User: How does a binder grip a site where bulky aromatic rings jut from a helix, flanked by prolines and positive charges? My target is a CENP-V/GFA domain-containing protein from Gammaproteobacteria, and I have an 83-residue minibinder.

Target: MTIACTCPCGHTTIAFSGEPVLRVHCHCRICQKVYDADYADFVMLSARQIARPQASDIRYAKHRPPPAVRRGTCPNCEHPVVAWMPLAPFLGLAFVPTANLPAGVKLPEPALHSFYHRRVKHVQDDVPKVAGYWASQWAVVRRFFTAWWLRGSRRG

Starting design: DILKKFSKEEKKKYKKAEPIFYLLQILQAYLMDLLRRLQRMLRSGSSSEEDIQRVIRQIRATLAIMAKGMDEMAKIDKELDID

Predicted starting complex, target first:
């Protein structure tokens, strides 16, 4: 099943197959700026789940934060539409804003708050909170890999 | 791009930690496989004590290496101020 994710203005559409693997609330300063919010709410997927982007416009920002996240925004409304992280040598990761998902898509509960040392304010919930740059990266990737592996076990 | 966020020092710390991070990912995958194997062996009851102990030793060795890698990353994290 293919899910079409659209920026708020309707210009840019990204499609993925299957289900979101992990949901994350990221408190890093880049996410705060890009999402114009206290934290970013996004789902993570394997890059293999993303249909090749249309020739439609996605404006990518060049920058070198560790890990190197390549962030794509709509050239019309500037909202985030997709981001890519070549973090694992055998696993490409993709990020899609939760707000861009169509109604009716079943979302996982947030797995963690990453980069919590950068939080604007405390969030009162039972979701694990991880501080530290590399600790946050490891926590996200570990949880993604575990969730992805468990889905493979069910198919297998 | 409006600003470069990586100083030479931040790049150096990133490069120091990067191989550790990739090694931890590989070890995580191996650990999950070992835990699944151990679970099956215990549920079935058909595995020898020697085989069970060998898997347990592999798990312990893997955890020890991962712990060392995580300690090194935590040290580097205290020195980083990047996103």
């Amino acid at each position: 099943m293919t899910i079409a994710c659209t920026c708020p203005c309707g210009h840019t559409t990204i499609a993925f197959s299957g289900e979101p693997v992990l949901r994350v609330h990221c408190h890093c300063r880049i996410c705060q700026k890009v999402y114009d919010a206290d934290y970013a709410d996004f789902v993570m997927l394997s890059a293999r789940q993303i249909a090749r982007p249309q020739a439609s416009d996605i404006r990518y920002a060049k920058h070198r934060p560790p890990p190197a996240v390549r962030r794509g925004t709509c050239p019309n409304c500037e909202h985030p539409v997709v981001a890519w992280m070549p973090l694992a040598p055998f696993l490409g990761l993709a990020f899609v804003p939760t707000a861009n998902l169509p109604a009716g898509v079943k979302l996982p509960e947030p797995a963690l708050h990453s980069f919590y040392h950068r939080r604007v304010k405390h969030v009162q919930d039972d979701v694990p909170k991880v501080a530290g740059y590399w600790a946050s990266q490891w926590a996200v990737v570990r949880r993604f890999f575990t969730a992805w592996w468990l889905r493979g076990s069910r198919r297998g | 791009d409006i600003l470069k966020k990586f100083s030479k020092e931040e790049k150096k710390k990133y490069k120091k930690a990067e191989p550790i991070f990739y090694l931890l990912q590989i070890l995580q995958a191996y650990l999950m496989d070992l835990l699944r194997r151990l679970q099956r062996m215990l549920r079935s009851g058909s595995s020898s004590e020697e085989d069970i102990q060998r898997v347990i030793r592999q798990i312990r060795a893997t955890l020890a290496i991962m712990a060392k890698g995580m300690d090194e990353m935590a040290k580097i994290d205290k020195e980083l101020d990047i996103d």

Model: It has to cover the greasy surfaces without burying polar groups that lack partners. Every structure and binding outcome here is computed by a predictive model, not measured.

User: The binder's Gln28 touches target Trp138 and Phe145 and hydrogen-bonds to Thr146, while its Met73 rests on target Trp134 and Trp138. After Q28H+M73A, does it bind more or less avidly?

Model: Less avidly, the prediction suggests. No reliable bound arrangement emerges. Alanine may leave a gap beside the tryptophans, but the two substitutions can't be judged separately.

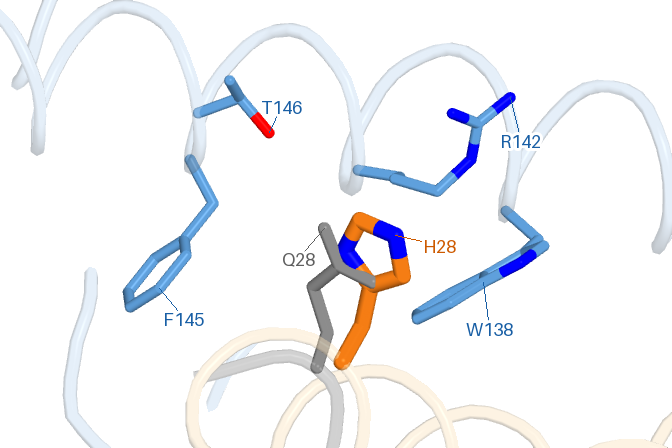
Q28H, overlaid on the earlier pose, with the old side chain gray, the new one orange, and target Trp138, Phe145 and Thr146 blue. Each close-up shows one of several predicted models, with close polar atoms joined by dashes; the text counts only contacts that most of the models share.

User: Binder Ala17 touches target Trp134, and binder Asp77 hydrogen-bonds to the target backbone at Tyr133, Trp134 and Ala135. Is A17M+D77E affinity-enhancing, affinity-reducing or neutral?

Model: Affinity-reducing, as modelled, with the binder's placement uncertain. Asp77 appears to cap the start of a target helix, where backbone NH groups need partners. The longer glutamate could overshoot them, or methionine could crowd Trp134.

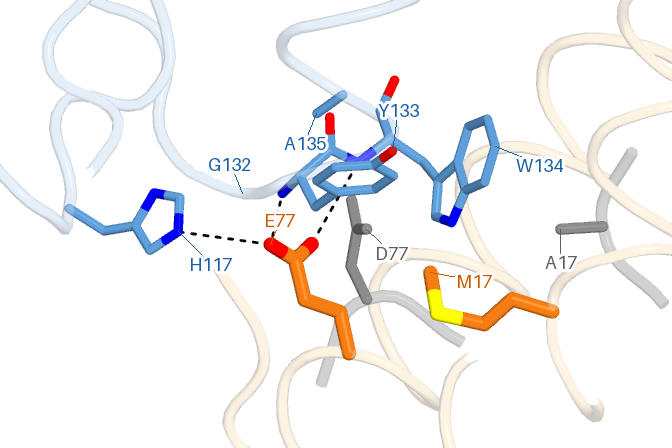
A17M+D77E beside target Gly132, Tyr133, Trp134 and Ala135.

User: Phe21, on the binder's first helix, nestles among target Leu87, Trp134, Gln137, Trp138 and Val141. Would you keep F21M or drop it?

Model: Drop it; predicted binding suffers. The new contacts can't be trusted, but a flexible methionine probably fills this hollow less well than a broad, rigid ring.

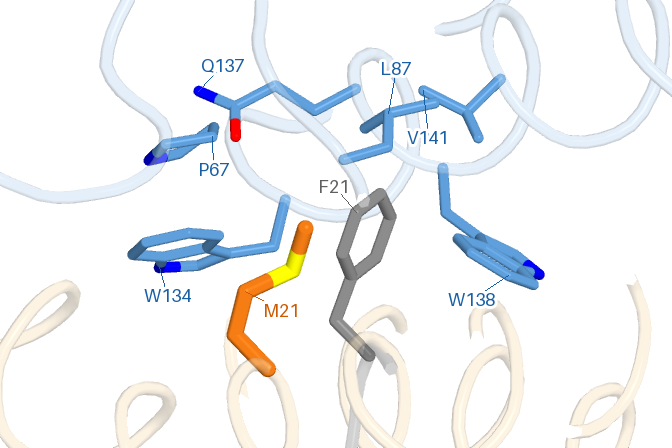
F21M among target Leu87, Trp134, Trp138 and Val141.

User: E18A+F21I replaces that same ring along with binder Glu18, which grazes target Trp134. How does it stack up against the starting design?

Model: Behind it in predicted binding, and without a dependable pose. Glu18 may contribute, but both Phe21 replacements suggest that being hydrophobic isn't enough there.

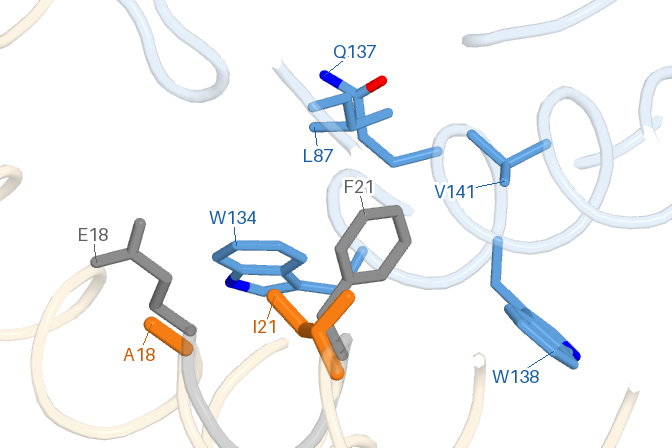
E18A+F21I, overlaid on the earlier pose, near target Trp134 and Trp138.

User: Binder Tyr14 lies against target Pro66 and Trp134. Any binding benefit from Y14A+D77S, which also replaces the capping aspartate?

Model: None. It's a predicted liability, and the complex is poorly defined. Alanine gives up aromatic surface and serine gives up charge and reach, so either could be responsible.

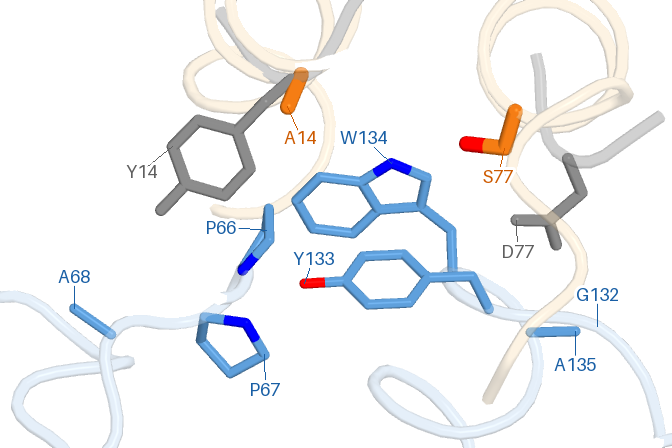
Y14A+D77S, overlaid on the earlier pose, near target Pro66, Tyr133 and Trp134.

User: D77A+L80I changes the cap and binder Leu80, which just brushes target Trp134. Is binding more or less avid?

Model: Less avid, by prediction, with no settled placement. Alanine's side chain can't accept hydrogen bonds, which again points toward the cap, though Leu80 changes too.

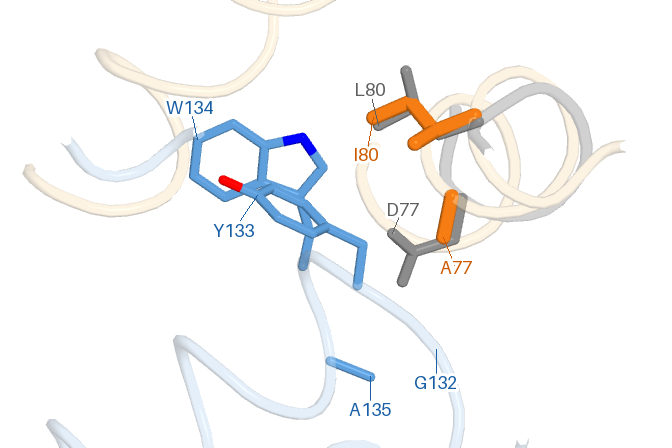
D77A+L80I, overlaid on the earlier pose, beside target Tyr133, Trp134 and Ala135.

User: Binder Gln25, on the first helix, leans on target Val141. How would you classify Q25I?

Model: Strongly affinity-enhancing in the model, so this becomes the working design. Ile25 meets target Leu87, while binder Tyr14 and Phe21 pick up target Pro65 and Pro67, respectively. A branched hydrocarbon probably suits this greasy patch better than an amide, which is costly to strip of water.

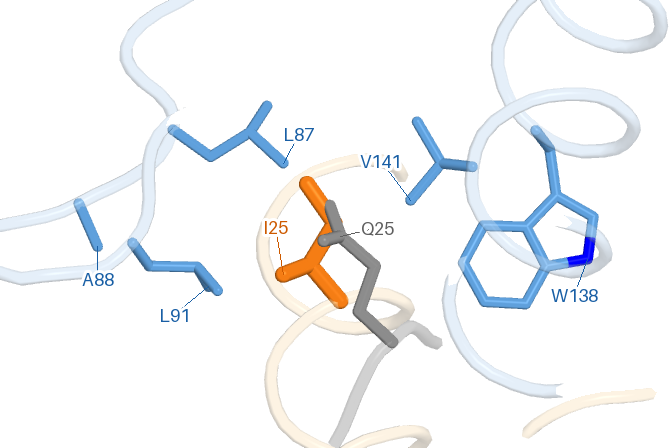
Q25I near target Leu87, Trp138 and Val141.

User: Binder Gln28 now rests on target Trp138 and Phe145. Keep Q28Y or drop it?

Model: Either way; predicted binding hardly shifts, so Gln28 stays. Tyrosine adds contact with target Arg142 and a hydrogen bond to Thr146, while binder Asp83 leaves target Ile30. Extra contacts need not bring a net gain.

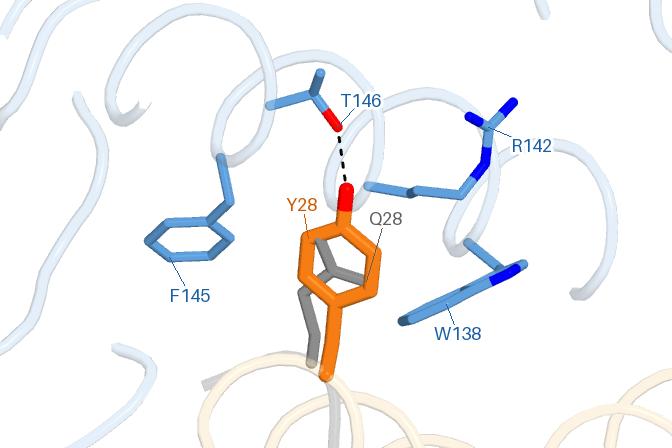
Q28Y beside target Trp138, Arg142, Phe145 and Thr146.

User: Binder Tyr14 touches target Pro65, Pro66, Tyr133 and Trp134, and hydrogen-bonds to the Pro66 backbone. How does Y14K compare with the working design?

Model: Roughly level in computed binding, and it isn't adopted. Lys14 still touches Pro66 and Tyr133, and its backbone bonds to Trp134. The binder gains packing on target Leu87 and Val141 but loses links to Arg118 and Phe145, so the changes may cancel.

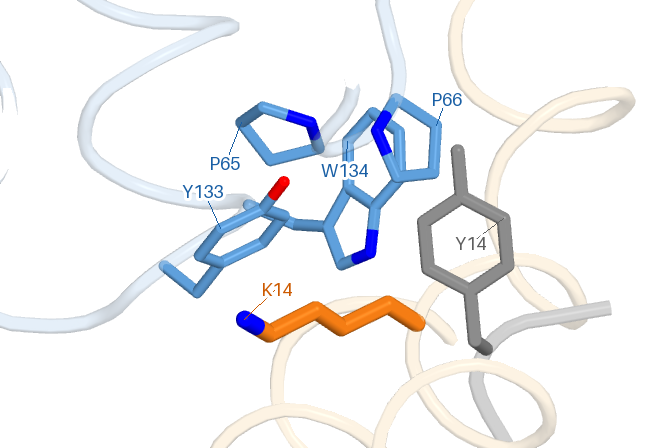
Y14K among target Pro65, Pro66, Tyr133 and Trp134.

User: Binder Gln28 contacts target Trp138 and Phe145, and binder Met73 spans target Trp134 and Trp138. Any benefit from Q28L+M73L?

Model: No predicted benefit, no harm, and the working design stands. Leu28 keeps both partners, while Leu73 keeps only Trp134. Leucine seems to supply enough nonpolar bulk in this pairing.

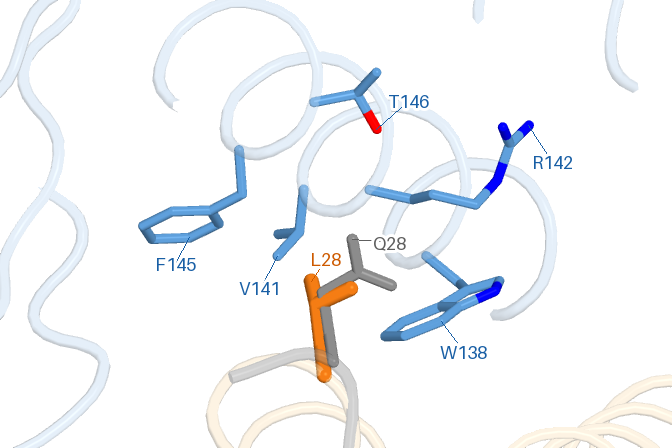
Q28L near target Trp138, Val141 and Phe145.

User: Q28H+M70E changes that glutamine and Met70, which lies against target Trp138 from the binder's second helix. Does this candidate bind more or less avidly?

Model: Far more avidly, the model suggests, and both substitutions carry forward. His28 touches Trp138 and hydrogen-bonds to target Thr146. Glu70 stays against Trp138 and adds a hydrogen bond, presumably to the ring NH. Satisfying polar groups while preserving packing may explain the gain. Histidine also appears in the unfavorable Q28H+M73A, so its companion matters, but neither substitution is tested alone.

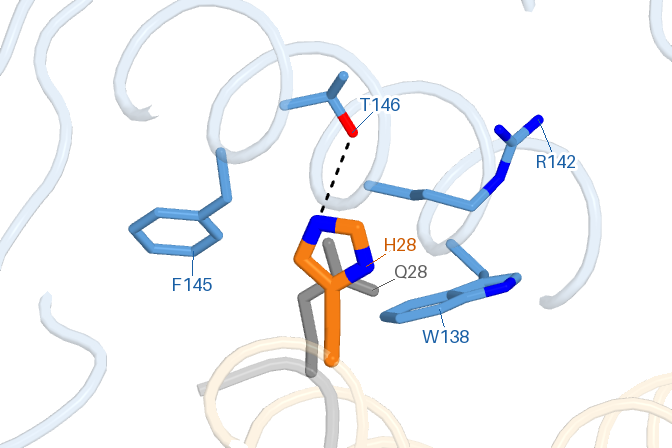
Q28H beside target Trp138, Arg142, Phe145 and Thr146.

User: Binder Ala17 touches target Trp134, and the backbone of Ile82, in the binder's tail, bonds to target Arg118. How do you classify A17G+I82P?

Model: Affinity-enhancing by prediction, and both join the working design. Gly17 only skims Trp134, and Pro82 has no lasting partner. Binder Tyr14 trades packing on Trp134 for a hydrogen bond from its own backbone, Ile25 reaches target Trp138, and Asp83 loses its salt bridge to target Arg118. The binder may settle differently, but the contacts don't clearly explain the gain.

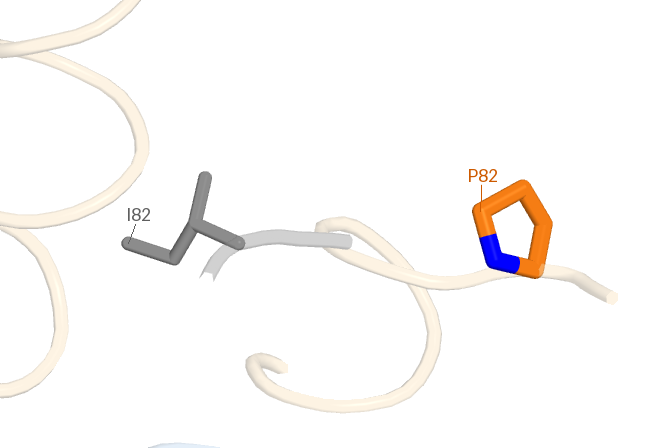
I82P, with the old binder overlaid on the new pose and no target residue close enough to draw.

User: Binder Asp77 still sits against target Gly132 and bonds to the backbone from Tyr133 through Ala135. Would you keep D77H?

Model: Drop it; modelled binding suffers. His77 retains only the Gly132 contact, and the capping bonds vanish. Other contacts shift too, with binder Asp81 losing its salt bridge to target Arg118. This lone substitution is the clearest sign that the helix start prefers a compact, negative side chain.

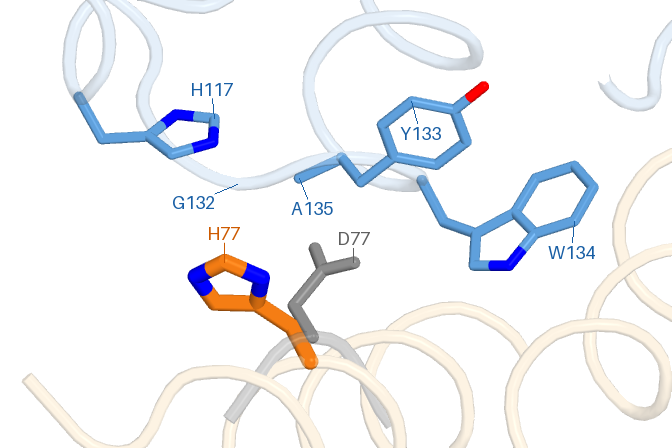
D77H beside target Gly132, Tyr133, Trp134 and Ala135.

User: Binder Asp33 has no regular partner on the target, while binder Met66 touches target Trp138. How does D33S+M66E stack up?

Model: Behind the working design in predicted binding. Ser33 stays unengaged and Glu66 still touches Trp138, while the binder's Ile2 and Leu3 lose contacts. Unlike Glu70, this glutamate gains no hydrogen bond to the ring, so it may shed water without compensation. An effect of Ser33 can't be excluded.

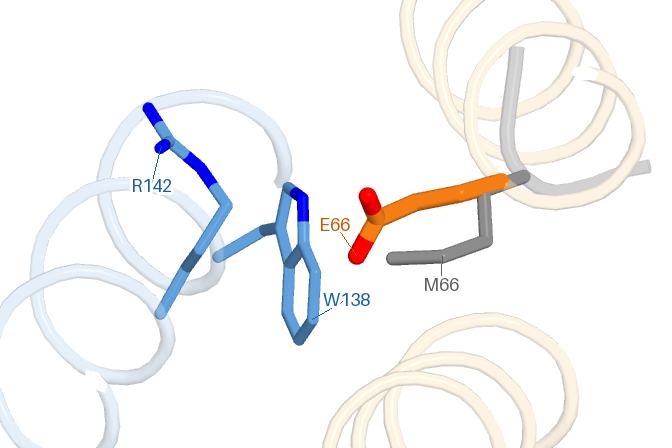
M66E near target Trp138 and Arg142.

User: Ile2, in the binder's opening loop, touches target Ile30 and Lys33. Any benefit from I2M?

Model: Neither benefit nor harm is predicted, so Ile2 stays. Met2 finds no stable contact, but binder Leu3 meets target Ile30, perhaps compensating.

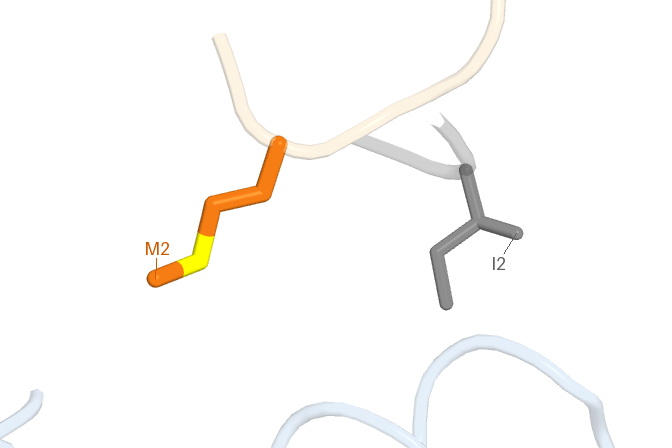
I2M, with the old binder overlaid on the new pose and no target residue close enough to draw.

User: Binder Asp1 makes no persistent target contact. After D1F, is binding more or less avid?

Model: Apparently neither; computed binding looks unchanged, and Asp1 stays. Phe1 is also unengaged, and a ring presumably offers little without a surface to cover.

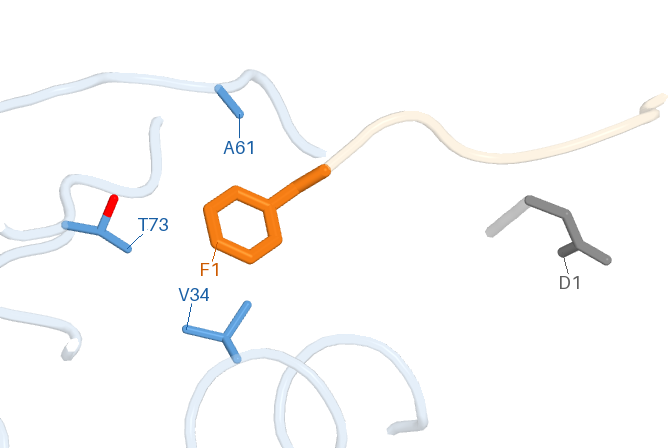
D1F, with the old binder overlaid on the new pose, near target Val34, Ala61 and Thr73.

User: Binder Ala29 currently lacks a steady partner, while binder Met32 lies on target Trp149 and bonds to it through its own backbone. How would you classify A29I+M32L?

Model: Neutral in the prediction, and not carried forward. Both new side chains reach target Phe145, and Leu32 preserves the Trp149 interactions. Binder His28 and Arg36 also gain hydrogen bonds to the target backbone. The contacts don't explain why this yields no advantage.

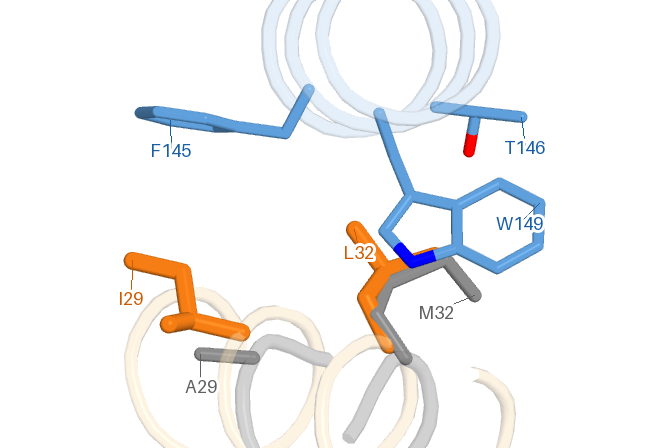
A29I+M32L beside target Phe145, Thr146 and Trp149.

User: Binder Ile2 contacts target Ile30 and Lys33, and binder Lys15 rests on target Pro66. Keep I2M+K15Y or drop it?

Model: Either way; expected binding is about the same, so the working design stands. Tyr15 keeps the Pro66 contact, Met2 only grazes the target, and binder Leu3 loses target His63. A ring and lysine's hydrocarbon stem may cover the proline comparably.

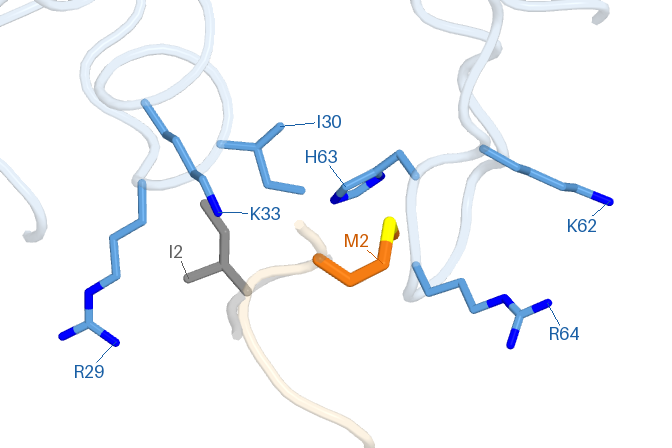
I2M near target Ile30, Lys33, His63 and Arg64.

User: Binder Met73 lies across target Trp134 and Trp138, and binder Asp81 forms a salt bridge with target Arg118. Where does M73R+D81N stand against the working design?

Model: Far behind in predicted binding, with no credible bound arrangement. Arginine brings bulk and charge into a nonpolar contact, while asparagine removes the salt bridge's negative partner. Either or both could account for the loss.

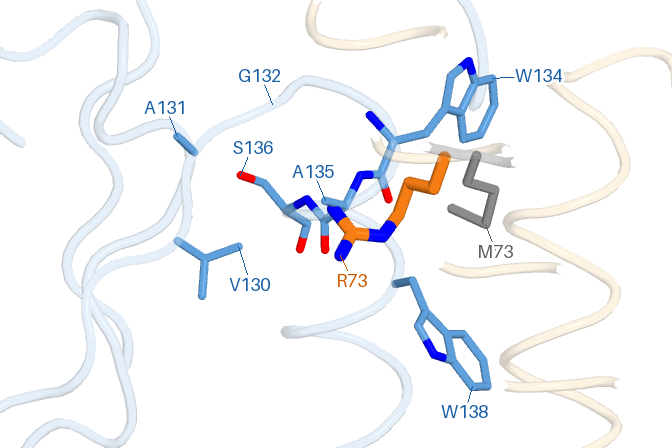
M73R, overlaid on the earlier pose, near target Trp134, Ala135 and Trp138.

User: Which design comes out best overall?

Model: The one carrying A17G+Q25I+Q28H+M70E+I82P. It is predicted to bind far better than the start, with a confidently modelled interface.

Final design: DILKKFSKEEKKKYKKGEPIFYLLIILHAYLMDLLRRLQRMLRSGSSSEEDIQRVIRQIRATLAIMAKGEDEMAKIDKELDPD

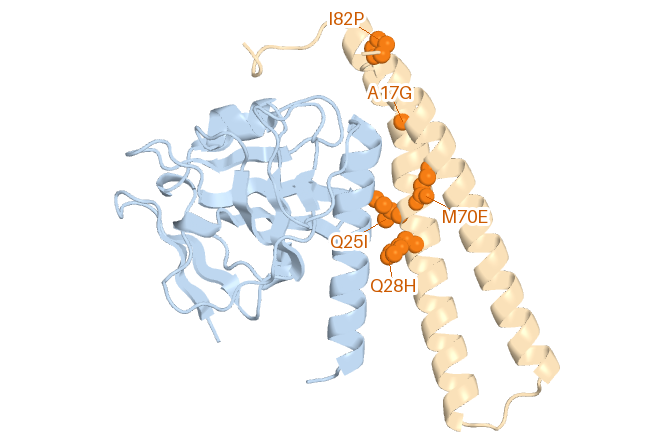
The final complex, with the target pale blue, the binder pale orange, and side chains that differ from the start as orange spheres.

User: What does this target want from a binder?

Model: The predictions favor a hydrophobic cradle around target Trp134, Trp138 and Val141. On the binder, that means an aromatic ring at 21, a branched hydrocarbon at 25, and probably medium-sized nonpolar side chains at 66 and 73, with methionine or leucine at 32 covering target Trp149.

They also favor precisely placed polar groups, above all binder Asp77 capping the target helix. Binder His28 and Glu70, bonding to target Thr146 and Trp138, are supported as a pair, as are Gly17 and Pro82. Binder Asp81 complements target Arg118, though its contribution is never isolated.

The predictions argue against replacing binder Phe21 or Asp77 and, more tentatively, against alanine at 73 or charge at 66 or 73. The hydrophobic substitutions at the binder's N-terminus and the extra packing around target Phe145 bring no computed advantage.